Q: The target is a DUF1830 domain-containing protein from Cyanophyceae: MLKITYLEDGIYVEYLSKTVETWKAARTIFSLRAAVSIYLESSTACLILQIDLPHLTSLTKLAEEELIDIILCDEEYVELSLLGTWVSQSKDSEEGTFVCDLGHENENLLYKLWQESQIGTSVVSE

The starting nanobody, numbered sequentially along its chain, is: QVQLQESGGGLVQAGGSLRLSCAASGSSERIAYMGWYRQAPGKQREFVAISIGSNTDYAGSVKGRFTISRDNAKNTVYLQMNSLEPEDTAVYYCNVKAGRRRYWGQGTQVTVSA

A model of the two together, with the target as the first chain:
């Protein structure tokens, strides 16, 4: 599965060997034990990628399966809208965790594309 | 709302070439990608080629023989098909992603005789 964490300071993508089903079960049990409310909803989440990243074309198969929606933002960027589950402590929070199953190969591809996209946007390391 | 006009199909002998065109019109949304699929009699529709930005990809069976290109000013995609084989015989469909919708052309017949 992919786990995408949306925080005030950035977006963090993790590739995990778990399924969304297994992860959700564990998260629910933790919340019951900690007496913490969680909100789970079927939703979409967005990632912005450069349009010219290598292998972006490989995600078009997932667009045919309606797991990913690919939308042109401008001449330089695309929005990927991923179908999955949003998890937060507040119903209207912009911060939270998004989890999705895209299949092992496609999750690995999207994870690599995200890593490449972050390198292309990071100029501070110079 | 998007109208797709495909052209360039026909009958050709094995080893020959054809160039398909697909012009997209009537879209108020920007086009994210354009591509080609095909369907032979009794088979499922299969991927042929895709163009996103400056990137292209091909089905393994056509790689090296087919070339996809775009003219963004005309919202037109082309498929140059070289070294055609009888196995390439199919109806070829244009596919366009504009906004949140995918659009399909009506198809153009390509027939490759032995």
């Amino acid at each position: 599965m992919l786990k995408i964490t949306y925080l005030e300071d950035g977006i963090y993508v993790e590739y995990l060997s778990k399924t969304v089903e297994t992860w959700k079960a564990a998260r629910t049990i933790f919340s019951l034990r900690a007496a913490v409310s969680i909100y789970l909803e079927s939703s979409t989440a967005c990632l912005i990628l450069q349009i010219d990243l290598p292998h972006l074309t490989s995600l078009t198969k997932l667009a045919e399966e309606e797991l990913i929606d690919i939308i042109l933002c401008d001449e330089e960027y695309v929005e990927l809208s991923l179908l999955g589950t949003w998890v937060s402590q507040s119903k209207d929070s912009e911060e939270g965790t998004f989890v999705c199953d895209l299949g092992h190969e496609n999750e690995n591809l999207l994870y690599k594309l995200w890593q490449e996209s972050q390198i292309g946007t990071s100029v501070v390391s110079e | 709302q998007v109208q797709l006009q495909e052209s360039g199909g026909g009958l050709v002998q094995a080893g020959g070439s054809l160039r398909l065109s697909c012009a997209a019109s009537g879209s108020s949304e920007r086009i994210a990608y354009m591509g080609w699929y095909r369907q032979a009699p009794g088979k499922q529709r299969e991927f042929v080629a895709i163009s996103i930005g400056s990137n292209t990809d091909y089905a393994g069976s056509v790689k090296g023989r087919f070339t996809i290109s775009r003219d963004n000013a005309k919202n037109t995609v082309y498929l140059q098909m070289n070294s055609l084989e009888p196995e390439d015989t199919a109806v070829y469909y244009c596919n366009v992603k504009a906004g949140r919708r995918r659009y399909w052309g009506q198809g153009t017949q390509v027939t490759v005789s032995a």

Structures and outcomes here are all computed, with each substitution judged from a predicted interface rather than measured.

What does the first trial, I52L, do?

A: Predicted affinity increases, making this the current lead. In CDR2, Leu52 keeps isoleucine's contacts with the target's Leu56 and Thr57 and also reaches Ile51. Moving the side chain's branch outward probably suits this hydrophobic patch.

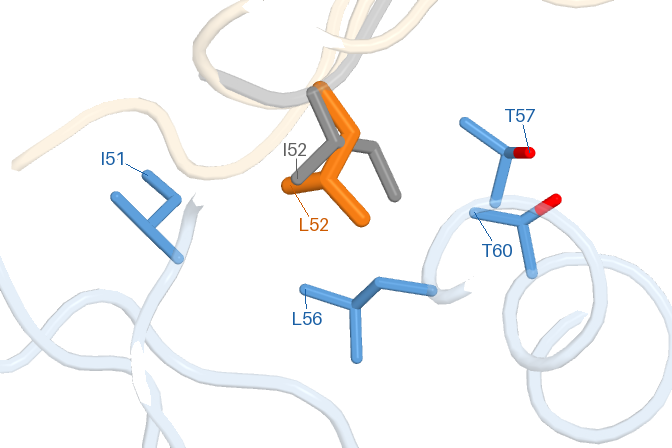
I52L near target Ile51, Leu56 and Thr57, with the old side chain gray, the new one orange and target residues blue. In every panel, a dashed line is a polar contact in that particular model; a bond that most other predictions lack is treated as absent in the text.

Q: What about A32M, L52F and D57V together?

A: They are predicted to be strongly deleterious, and no reliable complex emerges. Phenylalanine may crowd the patch that Leu52 fills, or methionine may be too long where CDR1's Ala32 grazes target Ile70 and Leu72. Neither can be singled out.

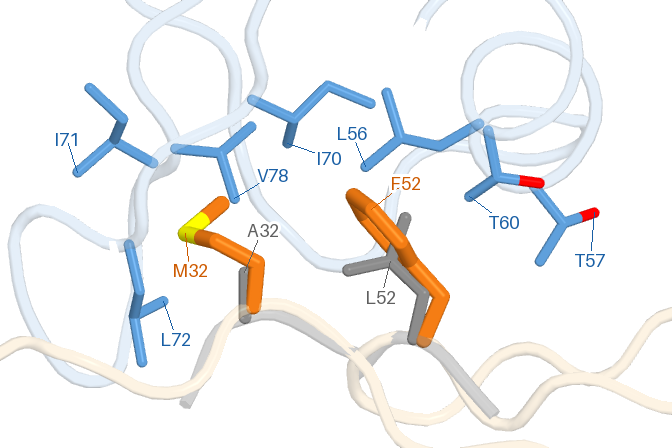
L52F and A32M, overlaid on the lead's pose, near target Leu56, Thr57, Ile70 and Leu72.

Q: And G53A, D57S and R102K?

A: Predicted affinity drops sharply, leaving the placement uncertain. In the lead, CDR3's Arg102 rests against target Glu64, while Gly53 and Asp57 only skim the target. Losing glycine could strain the CDR2 turn, though that is a guess.

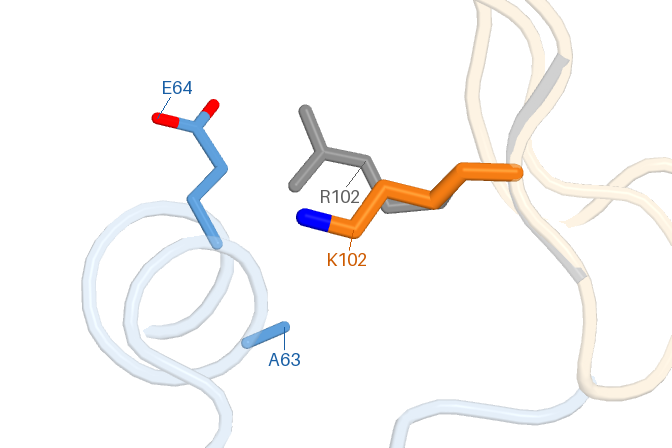
R102K, overlaid on the lead's pose, near target Ala63 and Glu64.

Q: How do I31V, L52K and N55D fare?

A: The set is predicted to be highly deleterious, with no dependable pose. Lysine brings charge to Leu52's hydrophobic site, and aspartate lacks the donor group Asn55 probably uses to hydrogen-bond with the backbone of target Leu53. Either could be costly.

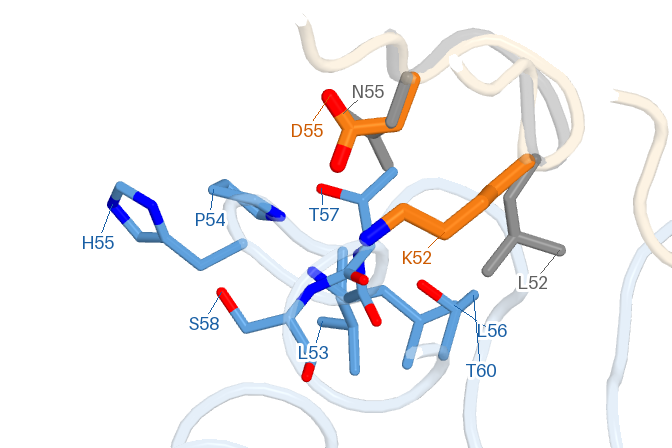
L52K and N55D, overlaid on the lead's pose, near target Leu53, Leu56 and Thr57.

Q: What happens with R30F and N55G?

A: Predicted affinity falls steeply, and the binder has no settled position. Glycine removes the Asn55 side chain, while phenylalanine replaces a CDR1 arginine that touches target Leu72 and Asp74 and hydrogen-bonds to the Cys73 backbone. Their effects cannot be separated.

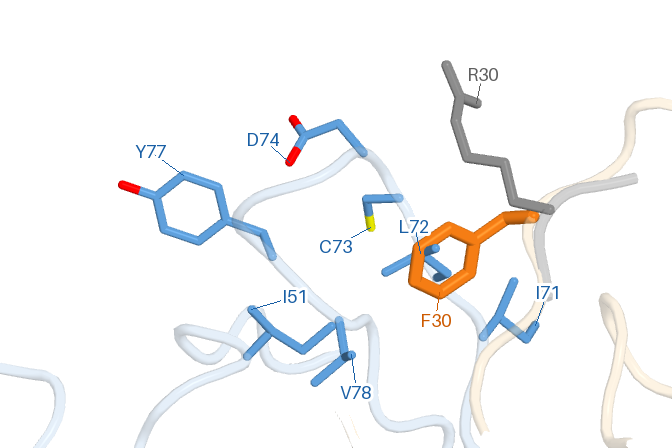
R30F, overlaid on the lead's pose, near target Leu72, Cys73 and Asp74.

Q: What does I50D do alone?

A: It is predicted to be strongly deleterious, and the pose becomes unreliable. CDR2's Ile50 lies against target Thr57 and Thr60. Aspartate probably loses that nonpolar contact and buries a charge.

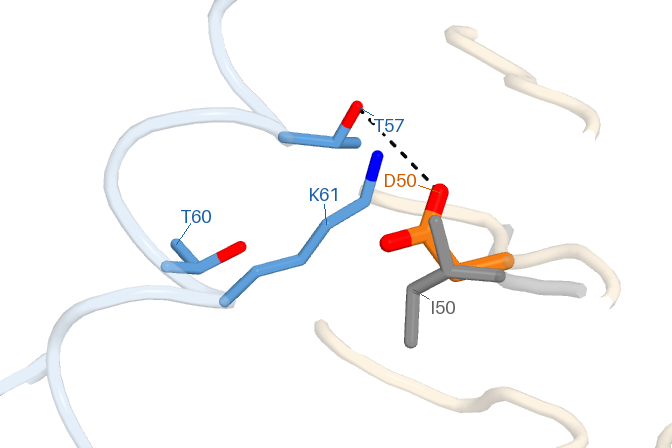
I50D near target Thr57, Thr60 and Lys61.

Q: What comes of R30P, S54P and R102K?

A: The trio is predicted to be beneficial and becomes the current lead. Pro30 keeps only the contact with target Leu72. Pro54 trades serine's hydrogen bonds to target Asp52 for packing against Ile51 and Asp52. Lys102 hydrogen-bonds to the target backbone at Ala63 and Glu64 and forms a salt bridge with Glu66.

The prolines may also stiffen their loops, but no single substitution can take the credit. Evidently R102K can be tolerated, despite its earlier trial.

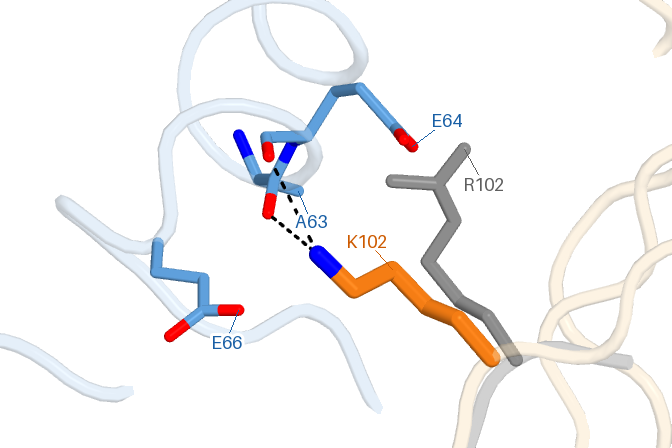
R102K near target Ala63, Glu64 and Glu66.

Q: And L52T?

A: A large decrease in affinity is predicted, with no trustworthy complex. Threonine is shorter and more polar than leucine, and probably covers target Leu56 and Thr57 poorly.

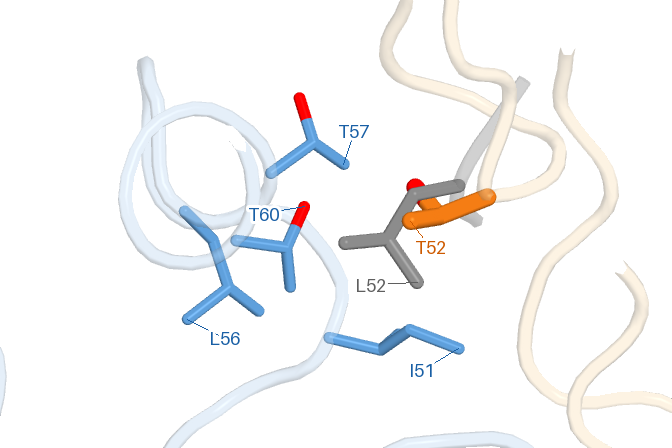
L52T near target Ile51, Leu56 and Thr57.

Q: What about N95R with R101G?

A: Predicted affinity rises, and both CDR3 substitutions join the current lead. Asn95 hardly reaches target Glu64, whereas the longer, positive Arg95 lies against it and forms a salt bridge. The binder's Tyr33 now packs there too. Position 101 has no steady contact before or after, so Arg95 is the likelier cause, although it is not isolated.

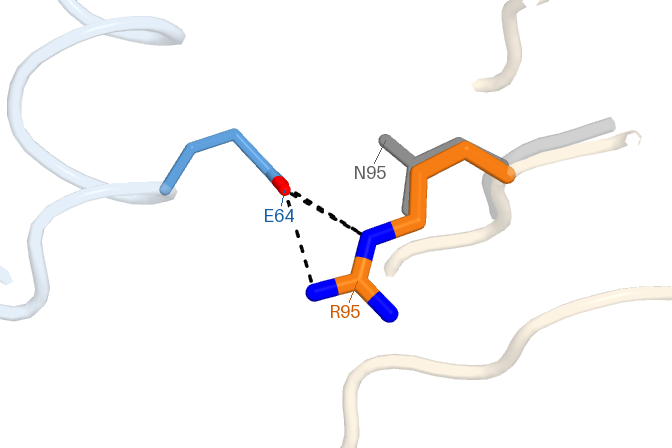
N95R near target Glu64.

Q: How do G53V and N55I turn out?

A: They are predicted to be severely deleterious, and the docking is uncertain. Isoleucine cannot reproduce Asn55's side-chain hydrogen bond to the target's Leu53 backbone, and branched valine may not fit the turn at Gly53.

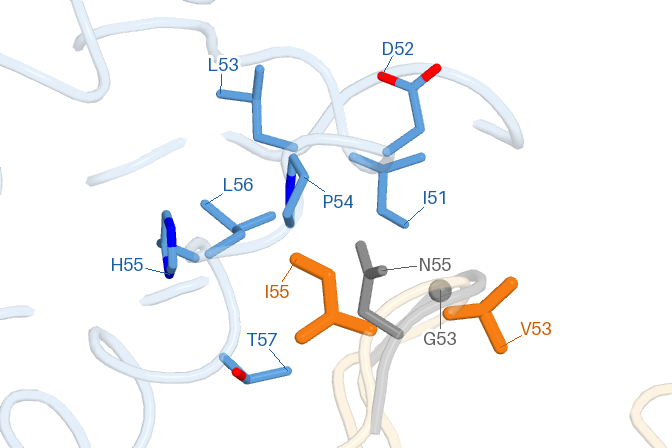
N55I and G53V, overlaid on the lead's pose, near target Ile51, Leu53 and Pro54.

Q: What does A32T change?

A: It is predicted to be neutral, so Ala32 stays. Thr32 keeps the contact with target Ile70, adds Ile71 and hydrogen-bonds to the Leu72 backbone. Extra contacts do not necessarily raise predicted affinity.

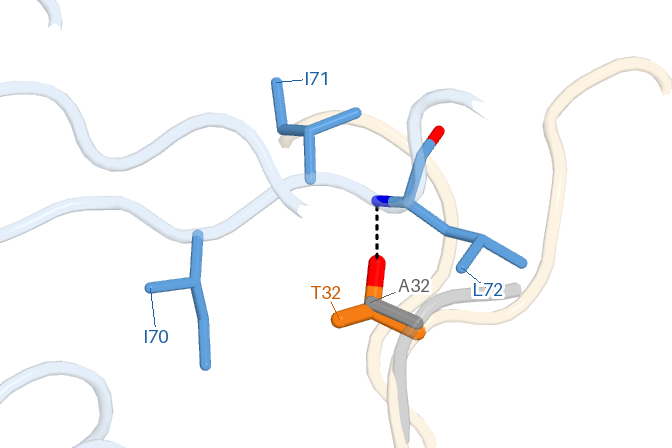
A32T near target Ile70, Ile71 and Leu72.

Q: And D57E with R95Y?

A: Predicted affinity decreases, and the lead stands. The longer Glu57 gains hydrogen bonds to target Thr57 and Ser58. However, uncharged Tyr95 loses the salt bridge to target Glu64, and the binder's Tyr33 loses its hold on Ala63 and Glu64. These losses plausibly outweigh the gains, even though framework Tyr37 now bonds to Glu64.

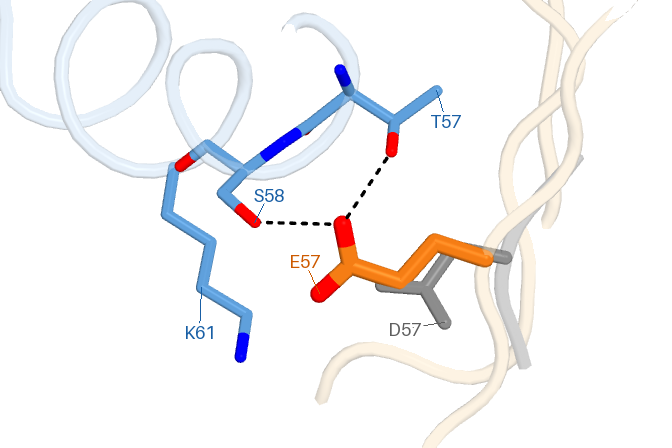
D57E near target Thr57, Ser58 and Lys61.

Q: What about P30A and I31V?

A: Predicted affinity is essentially unchanged, and neither is kept. Ala30 touches target Leu72 as proline does, and Val31 only brushes it, like isoleucine. Proline's rigidity seems dispensable here.

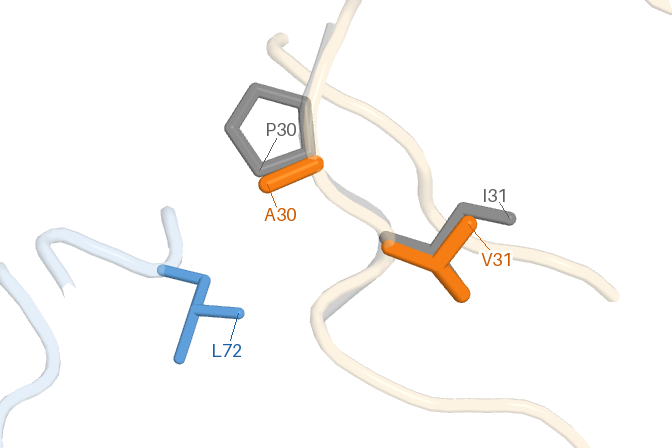
P30A and I31V near target Leu72.

Q: How does R100K fare?

A: The prediction is neutral, so CDR3 retains Arg100. Lysine still lies against target Ile71 but loses the salt bridge to Asp69. That bridge may be expendable because the binder's Lys97 also pairs with Asp69.

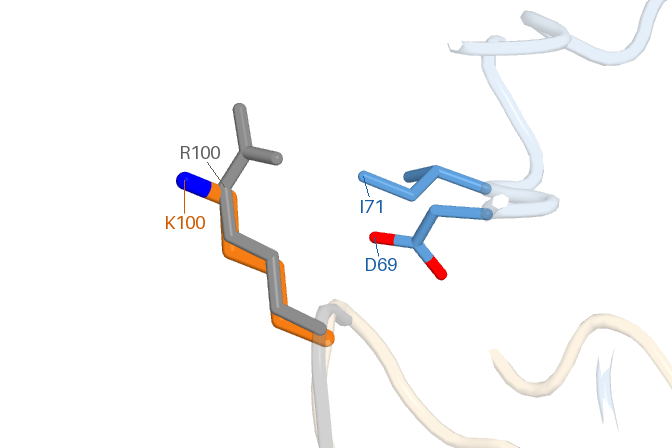
R100K near target Asp69 and Ile71.

Q: What does Y33L do?

A: It is predicted to be highly deleterious, leaving no credible pose. CDR1's Tyr33 spans target Thr60, Ala63 and Glu64 and hydrogen-bonds to Glu64. Leucine offers neither the broad ring nor the hydroxyl, which probably explains the loss.

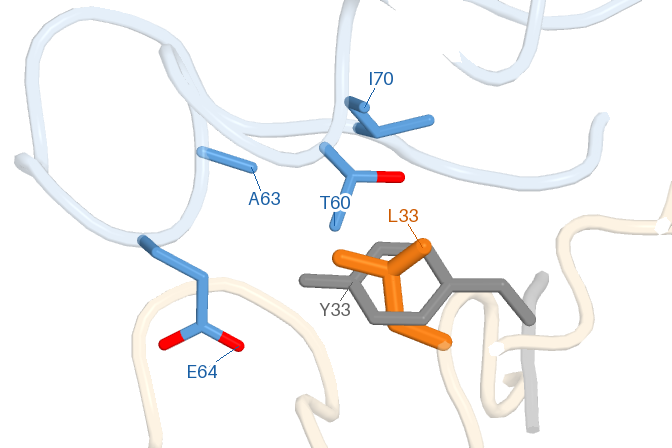
Y33L near target Thr60, Ala63 and Glu64.

Q: And Y33F with K97V?

A: Predicted affinity plunges, and the complex is poorly defined. Phenylalanine keeps the ring but drops the hydroxyl. Valine cannot replace CDR3 Lys97's salt bridge with target Asp69 or its hydrogen bond to the Ile70 backbone. The pairing leaves the hydroxyl's own importance open.

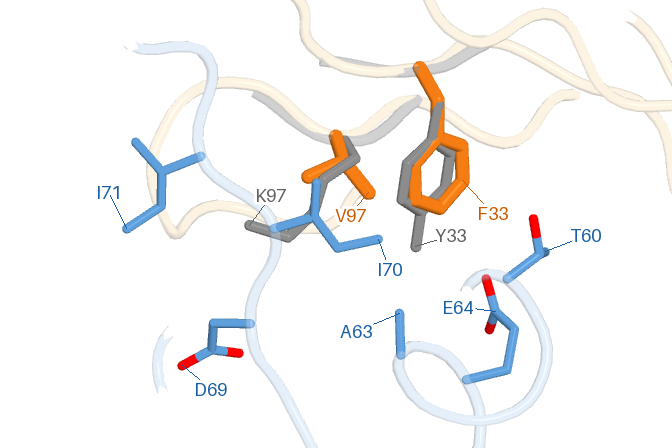
Y33F and K97V, overlaid on the lead's pose, near target Glu64, Asp69 and Ile70.

Q: What happens with I50N?

A: A strongly deleterious effect is predicted. Asn50 replaces isoleucine's packing with hydrogen bonds to target Thr60 and the Thr57 backbone, while the binder's Tyr33 loses Ala63 and Glu64. Together with I50D, this suggests the site needs nonpolar bulk, even facing threonines.

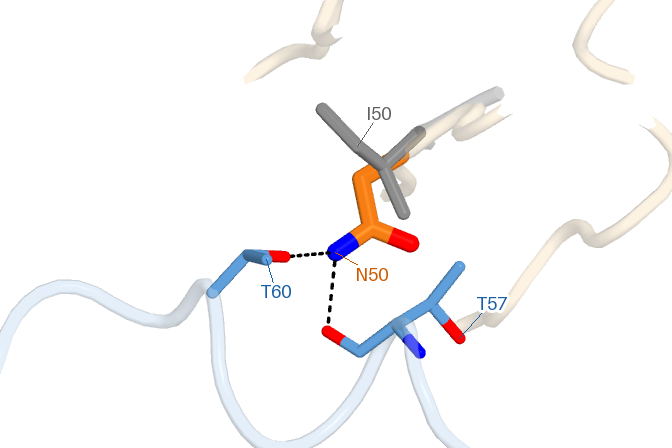
I50N near target Thr57 and Thr60.

Q: What about L52A and K97Y?

A: Predicted affinity decreases greatly, with no convincing pose. Alanine probably leaves a gap over target Leu56 and Thr57, and tyrosine removes the charge facing Asp69. Either or both may be responsible.

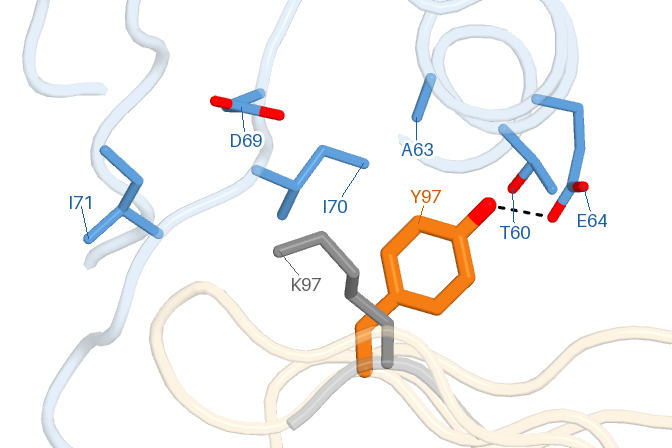
K97Y, overlaid on the lead's pose, near target Asp69, Ile70 and Ile71.

Q: Which design is best overall?

A: The lead carrying R30P, I52L, S54P, N95R, R101G and R102K. Its interface is confidently modelled, and its predicted affinity is far above the starting design's.

Its sequence is: QVQLQESGGGLVQAGGSLRLSCAASGSSEPIAYMGWYRQAPGKQREFVAISLGPNTDYAGSVKGRFTISRDNAKNTVYLQMNSLEPEDTAVYYCRVKAGRGKYWGQGTQVTVSA

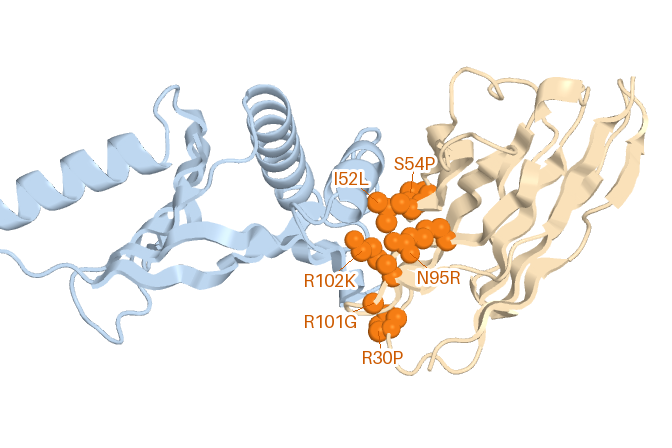
The final complex, with the target pale blue, the binder pale orange and side chains that differ from the start as orange spheres.

Q: What does this target want from a binder?

A: The predictions favor aliphatic side chains, Ile50 and Leu52, against the target's Leu56, Thr57 and Thr60, with Tyr33 reaching across to Ala63 and Glu64. They also favor positive residues along its acidic stretch: Arg95 facing Glu64 and Lys97 facing Asp69. In CDR2, the best design has Gly53, Pro54 and Asn55, the last bonding to the target backbone. Support for these three and the two charges is less direct, since they only change in combinations.

Positions 30, 31, 32 and 100 tolerate modest substitutions. The predictions argue against polar residues at 50 or 52, against losing Tyr33's ring and hydroxyl, and against trading packing or the central salt bridges for extra hydrogen bonds.